# Mutating a nanobody against ribosomal protein eL31

The target is large ribosomal subunit protein eL31 from Halobacterium salinarum.

Target sequence: MSASEFDDRFVTVPLRDVTKVPSHERAGEAMNIIRQHLAKQFAVDEDAVRLDPSINDAVWSEGNNNPPRKLRVHAGSFAEDGETVVEADYEG

Starting nanobody, numbered sequentially along the chain: EVQLVESGGGLVQPGRSLTLSCAASGFTIYNKLMGWYRQAPGKQRELVAAIRLGTTSYADSVKGRFTISRDNAKNSIYLQMNSLRPEDTALYYCAADDYRVDRDYWGQGTQVTVSS

A model of the two together, with the target as the first chain:
């Protein structure tokens, strides 16, 4: 694409802070941490971050209390109706 | 080998609709930045619409009239063009950006002509 406004990249999100919640809440907390990290990384509000189901699948792949210690996601910003949106997915 | 093949262009009267299709082979499109560009004679190529995952973007001149969509099972994107105007006359190209190899891919184009 000729426009430089599309800023796709890999982002590694550290997930070690999930250990600060009870083990049965850790996969859900991992999703929160990913959203928060990407919001900071791309300078947007958390509600502008859209996570593809593949990220959820990766976080929950070993159950609610065993998310990975970090997750490398593919993410990019996108202009939608004049607002910046961040979309992320997981490919491994 | 990566190929993008457009189809669905033609001659239509103003106010009518057309659907363009772009079938991709040689790579999976679902998380790629895909788009439709157009080039009219004597003008520069312009982005018409783009799609990545669940997010779409449109040129101001086509907002509300054109809709881009993706069918992952068919590895294809589409452009639904409604309320066509003579100024939409152009050669329409399908394009893909593969950030992993830092390479753009282009189709051969499909002609859309809007005339009485």

All structures and binding outcomes here are computed predictions, and none comes from a laboratory measurement.

## The binder's CDR loops

What does L33K do in the binder's CDR1? The starting design has no reliable pose on the target, so the partners of Leu33 are unknown. The mutant ranks about the same and is no easier to place.

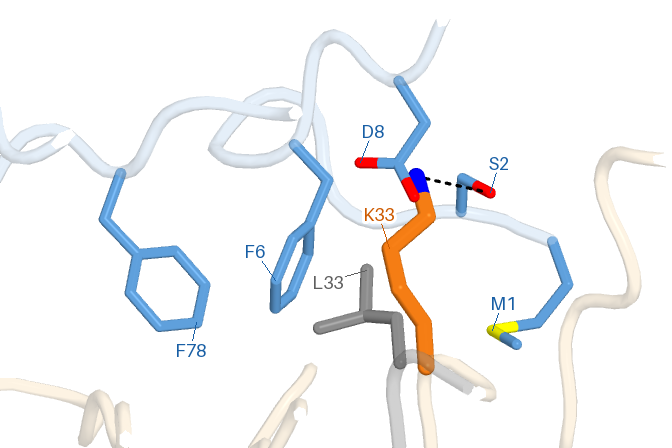
L33K near target Met1, Phe6, Asp8 and Phe78, with the old side chain gray, the new one orange and target residues blue. The close-ups each come from a single predicted structure, whose polar contacts are dashed; only those that persist from model to model count as bonds in the text.

How does R52N fare in CDR2? Binder Arg52 has no assignable contacts, but trading it for a short, neutral amide is expected to hurt. The pose stays too uncertain to say why.

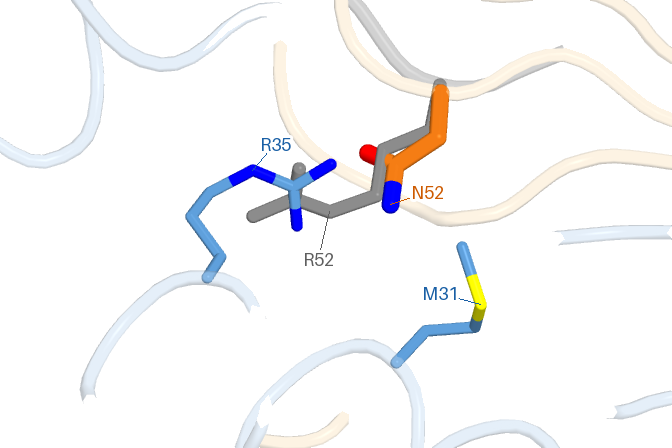
R52N near target Met31 and Arg35, with the old binder laid onto the new pose.

What if G54R+R103E adds a positive charge to CDR2 and reverses one in CDR3? The ranking hardly moves, and no dependable pose emerges.

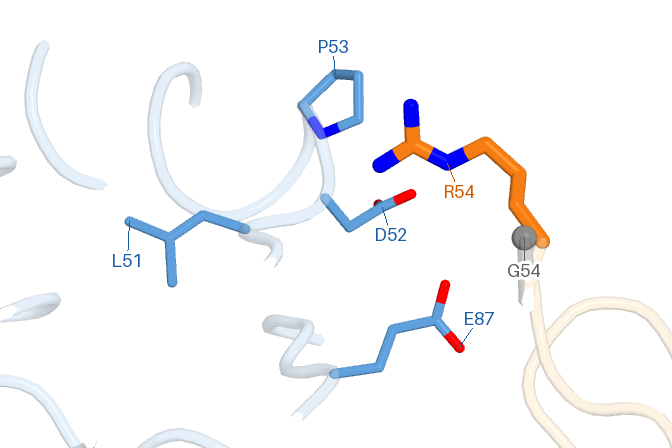
G54R beside target Asp52, Pro53 and Glu87.

Does L53Y+Y99R make a difference? Giving CDR2 an aromatic ring while replacing one in CDR3 with a charge ranks worse. There are no trustworthy contacts to implicate either mutation.

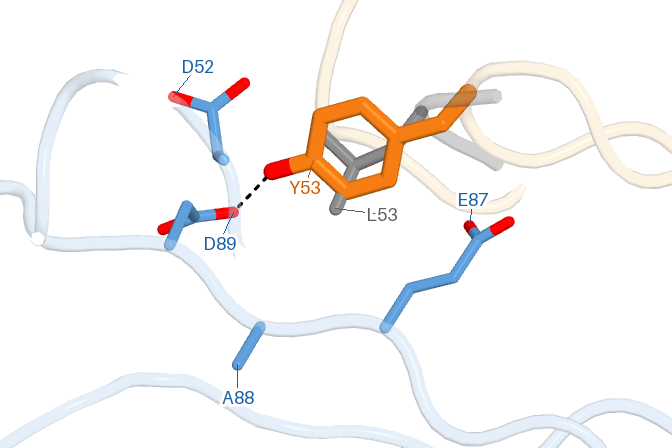
L53Y beside target Asp52, Glu87 and Asp89.

What comes of reversing a charge with R52E? This is expected to hurt, and the pose remains unresolved. Both replacements of binder Arg52 have lost ground, suggesting that its charge or reach is useful.

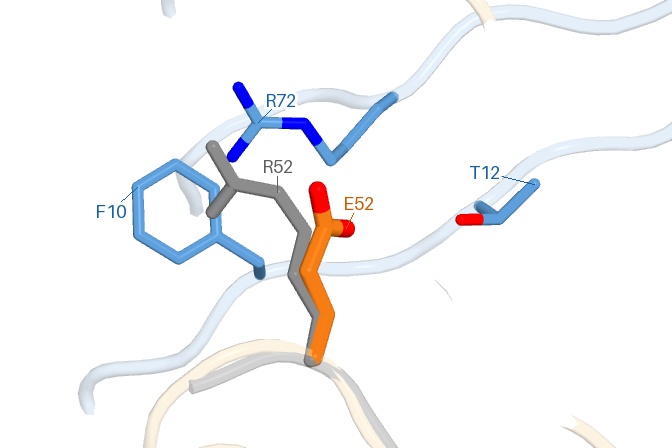
R52E near target Phe10, Thr12 and Arg72, with the old binder laid onto the new pose.

How about L53D+R100K, which puts an acid in CDR2 and exchanges basic residues in CDR3? The pair ranks worse, with no credible pose to supply a reason.

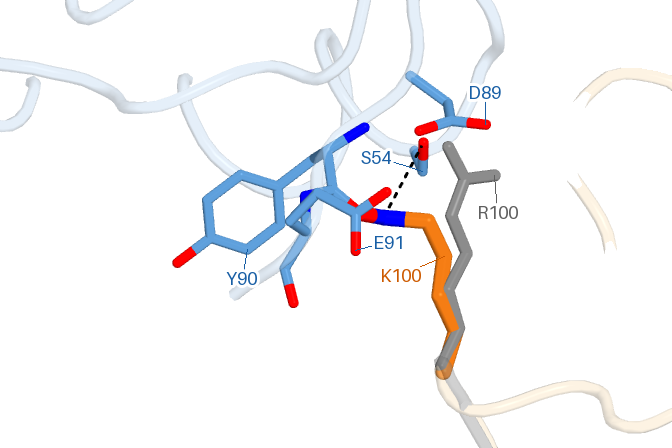
R100K near target Asp89, Tyr90 and Glu91, with the old binder laid onto the new pose.

What follows when G54Q+D104W introduces an amide and a bulky ring? The expected effect is neutral, and the binder's placement is still in doubt.

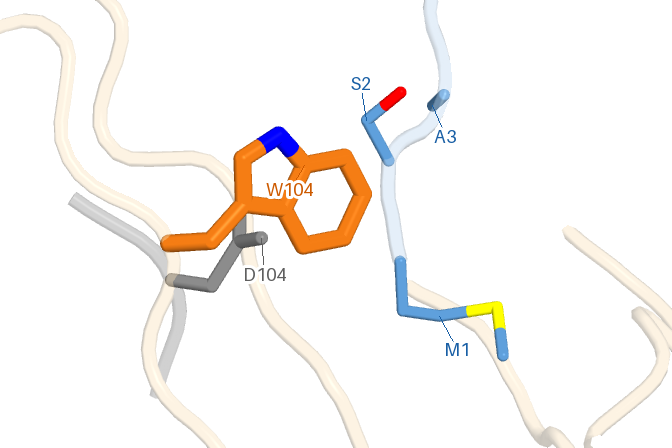
D104W beside target Met1, Ser2 and Ala3.

Does L53F, a larger but still hydrophobic side chain, suit CDR2? It ranks worse. No contacts can be assigned, though this result and the earlier tyrosine pair hint that binder position 53 is a poor place for a ring.

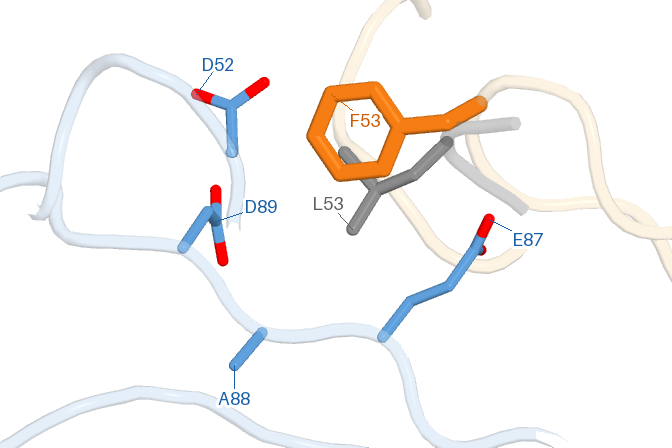
L53F beside target Asp52, Glu87 and Asp89.

What does G54H+D104E do? The parent sequence is still the starting design, where Gly54 and Asp104 have no known partners. The pair ranks better and is carried forward. A pose now emerges, with the backbone of binder His54 hydrogen-bonding to target Glu87 and binder Glu104 just grazing target Met1 and Ser2. Replacing a flexible glycine may steady CDR2, but the trial does not separate the mutations, and pairs containing arginine or glutamine at position 54 brought no gain.

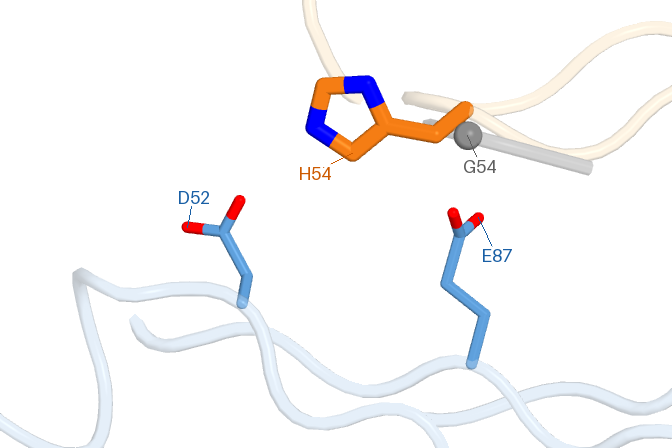
G54H beside target Asp52 and Glu87.

## Around the target's N-terminal segment

What happens with D97H? Binder Asp97 lies against target Ser2 and Ala3, hydrogen-bonding to the Ala3 backbone. The mutant ranks far better and becomes the parent sequence. His97 keeps contact with target Ala3 and also reaches Asp8, forming a hydrogen bond. The likely benefit is that an acid near an acidic target residue gives way to a hydrogen-bond donor.

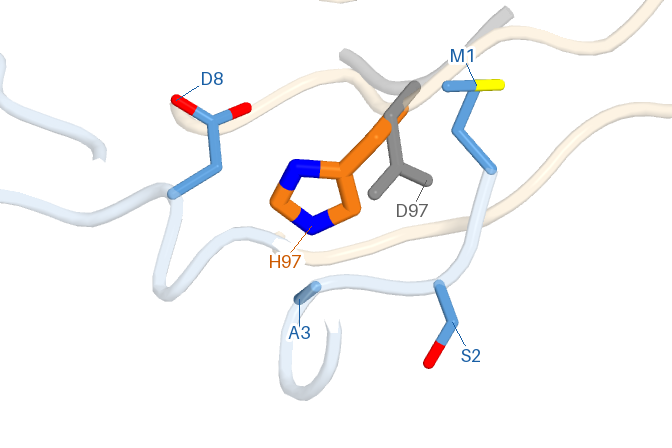
D97H among target Ser2, Ala3 and Asp8.

How does the design respond to G35P+Y99W? Binder Gly35 only brushes target Met1, while binder Tyr99 rests on target Phe10 and His74 and hydrogen-bonds to Glu91. The pair is expected to hurt badly. Pro35 contacts target Met1 and binder Thr55 gains a bond to target Arg50, but Trp99 keeps only the packing of the tyrosine. The missing hydroxyl bond could be responsible, as could backbone strain from proline.

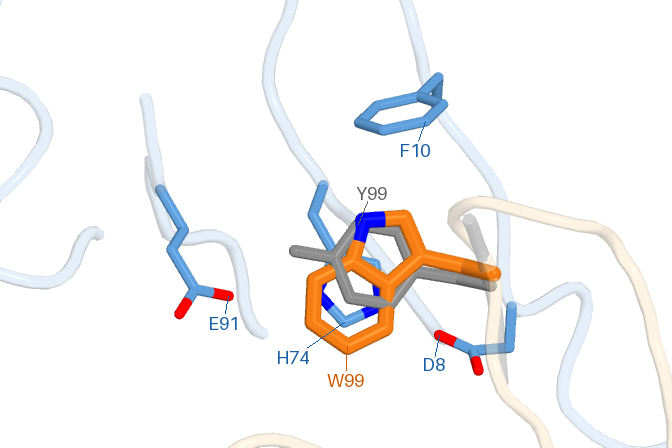
Y99W among target Phe10, His74 and Glu91.

Where does L33Q+A95L leave the design? Binder Leu33 nestles among target Met1, Phe6, Asp8 and Phe78, and binder Ala95 also touches Met1. The result ranks far worse. Gln33 retains only target Phe6, and Leu95 meets target Ala3 instead. Despite some new contacts elsewhere, binder Arg52 loses its salt bridge to target Asp89. A polar amide probably suits this largely hydrophobic cluster poorly, although crowding by the larger Leu95 may also matter.

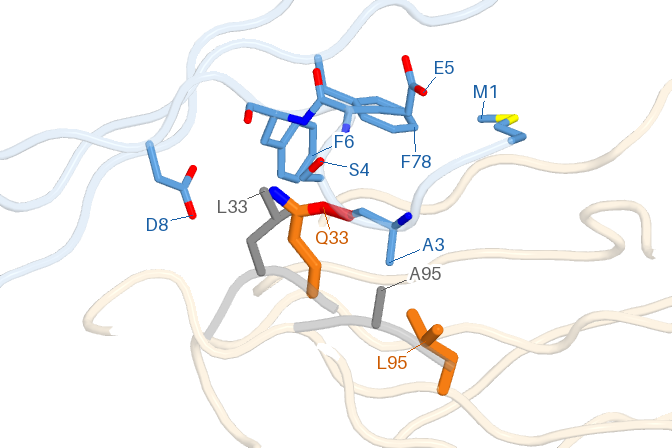
L33Q+A95L among target Met1, Ala3, Phe6, Asp8 and Phe78.

## CDR2 and the target's acidic sheet surface

What is the effect of L53K+E104D? Binder Leu53 sits against target Asp52, Glu87 and Asp89, and binder Glu104 against target Met1 and Ser2. The pair is expected to help and enters the parent sequence, restoring the original Asp104. Lys53 forms salt bridges with target Asp52 and Asp89, and its backbone bonds to Glu87. Binder Asp104 hydrogen-bonds to the target Met1 backbone, and binder Tyr30 gains a bond to target Glu91. A positive charge plausibly suits the acidic patch better than leucine does, though neither mutation is tested alone.

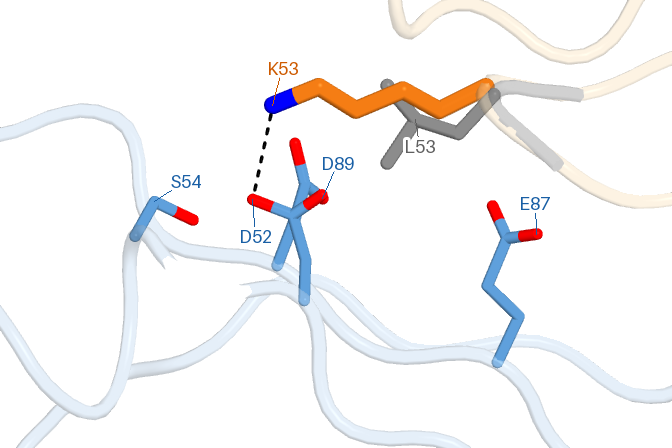
L53K among target Asp52, Glu87 and Asp89.

What about R52K+Y99R? Binder Arg52 forms salt bridges with target Asp8, Glu87 and Asp89, hydrogen-bonds to His74 and the backbones of His74 and Glu87, and lies against Ala75 and Phe78. Binder Tyr99 meets target Phe10, His74 and Glu91. This pair ranks far worse, and the binder can no longer be placed reliably. Lysine keeps the charge but probably cannot reproduce the bonds of arginine's broad guanidinium group; losing the tyrosine ring may contribute too.

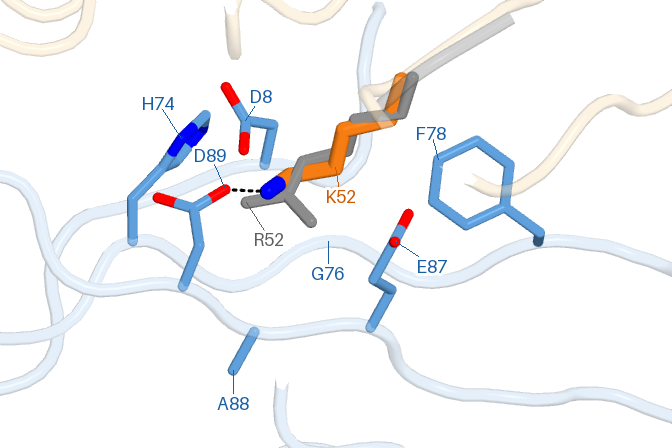
R52K among target Asp8, His74, Glu87 and Asp89.

How do the same binder positions take R52I+Y99S? Arg52, amid the target's acids, becomes hydrophobic, and Tyr99, on target Phe10 and His74, becomes small and polar. These mutations are expected to hurt greatly. The pose again turns uncertain, plausibly because salt bridges and aromatic packing are removed together.

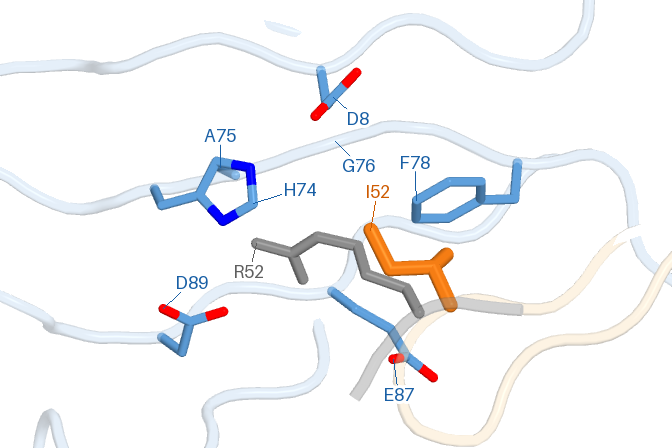
R52I among target Asp8, His74, Glu87 and Asp89.

What does R52N alone do to the current parent sequence? Here binder Arg52 links target Asp8 to His74, Glu87 and Asp89 on the strands. The mutant ranks far worse. The pose shifts, leaving Asn52 touching target Phe6 and bonded to Asp8, and new bonds from binder Lys53 and His54 to target Glu87 do not compensate. This trial isolates Arg52 and suggests that its long, charged side chain anchors the interface.

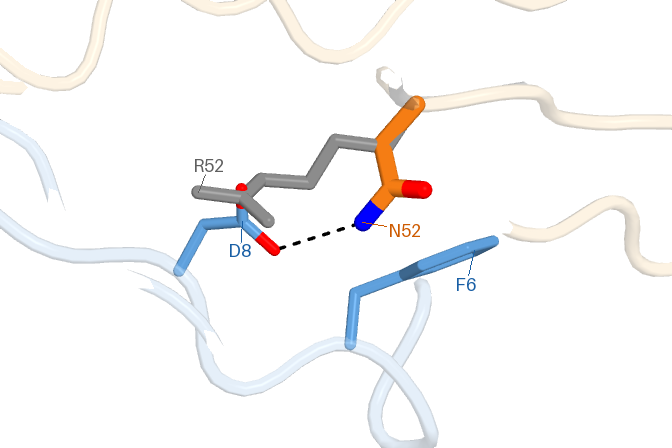
R52N near target Phe6 and Asp8, with the old binder laid onto the new pose.

## Target Asp8 and the C-terminal tail

How does a different ring behave in H97Y? Binder His97 touches target Asp8 and hydrogen-bonds to it. The exchange is expected to hurt. Tyr97 lies against target Ser2 and Asp8 without that bond, which suggests that a well-placed donor matters more here than aromatic bulk.

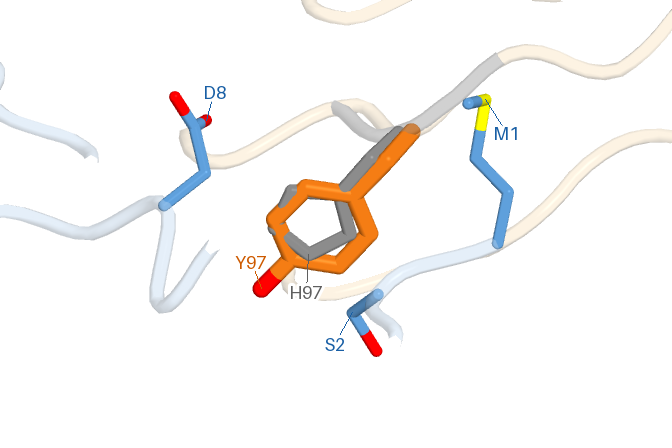
H97Y beside target Met1, Ser2 and Asp8.

What results from enlarging side chains with N31Y+T55R? Binder Asn31 hydrogen-bonds to target Asp89, while binder Thr55 rests on target Phe78 and bonds to Glu87 through both backbone and side chain. The design ranks far worse. In a shifted pose, Tyr31 bonds to target Asp52 and Arg55 forms a salt bridge with target Asp8, but the original bonds at both positions vanish, as does that between binder Tyr30 and target Glu91. The added bulk may push the binder out of a better fit.

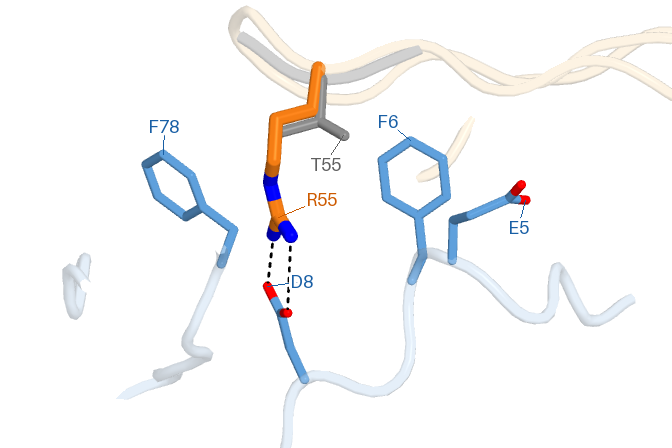
T55R near target Phe6, Asp8 and Phe78, with the old binder laid onto the new pose.

How does Y30F+H97N compare with the parent sequence? Binder Tyr30 hydrogen-bonds to target Glu91, and binder His97 to target Asp8. The pair ranks worse. Phe30 still touches Glu91 but lacks the bonding hydroxyl, and Asn97 contacts target Ala3 instead of Asp8. Binder Asp104 also loses its bond to target Met1. Any of these missing bonds could account for the decline.

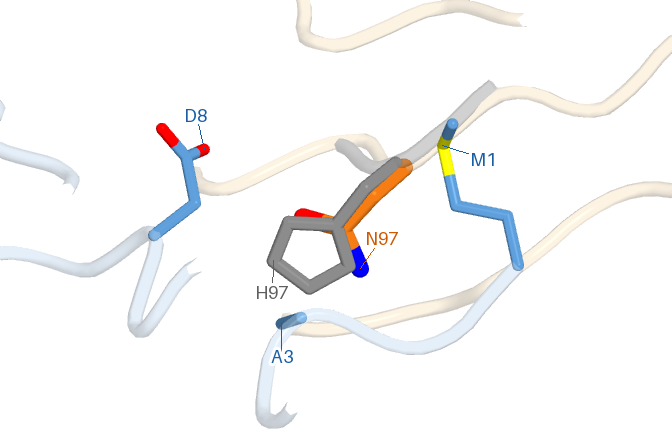
H97N beside target Met1, Ala3 and Asp8.

## The whole interface

The best design carries L53K+G54H+D97H. It ranks far better than the start and has a confidently predicted interface.

Final sequence: EVQLVESGGGLVQPGRSLTLSCAASGFTIYNKLMGWYRQAPGKQRELVAAIRKHTTSYADSVKGRFTISRDNAKNSIYLQMNSLRPEDTALYYCAAHDYRVDRDYWGQGTQVTVSS

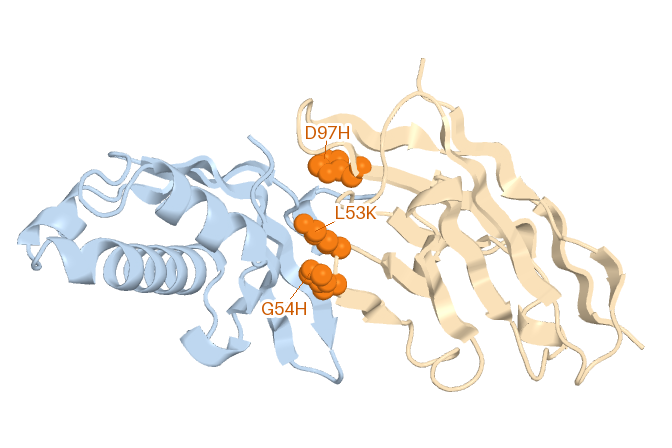
The final complex, with the target pale blue, the binder pale orange and the side chains of L53K+G54H+D97H as orange spheres.

What does this target want from a binder? The predictions favor positive charges and hydrogen-bond donors placed precisely against its acids. Binder Arg52 is central, joining target Asp8, Glu87 and Asp89, while binder Lys53 pairs with target Asp52 and Asp89. Binder His54 and the compact Thr55 hold target Glu87 through their backbones. At binder position 97, histidine is the only residue tried that bonds to target Asp8.

Around this core, the favored design keeps hydrophobic binder Leu33 against target Met1, Phe6 and Phe78, and aromatic binder Tyr99 against target Phe10 and His74. Binder Tyr30, Tyr99 and Arg100 all bond to target Glu91.

The predictions argue against replacing binder Arg52 or His97, or putting a ring at position 53. On the less direct evidence of paired mutations, they also discourage an acid at 53, glutamine at 33, proline at 35, the loss of Tyr99 and extra bulk at 31, 55 or 95. A new salt bridge is not expected to pay off when it comes at the cost of the existing network.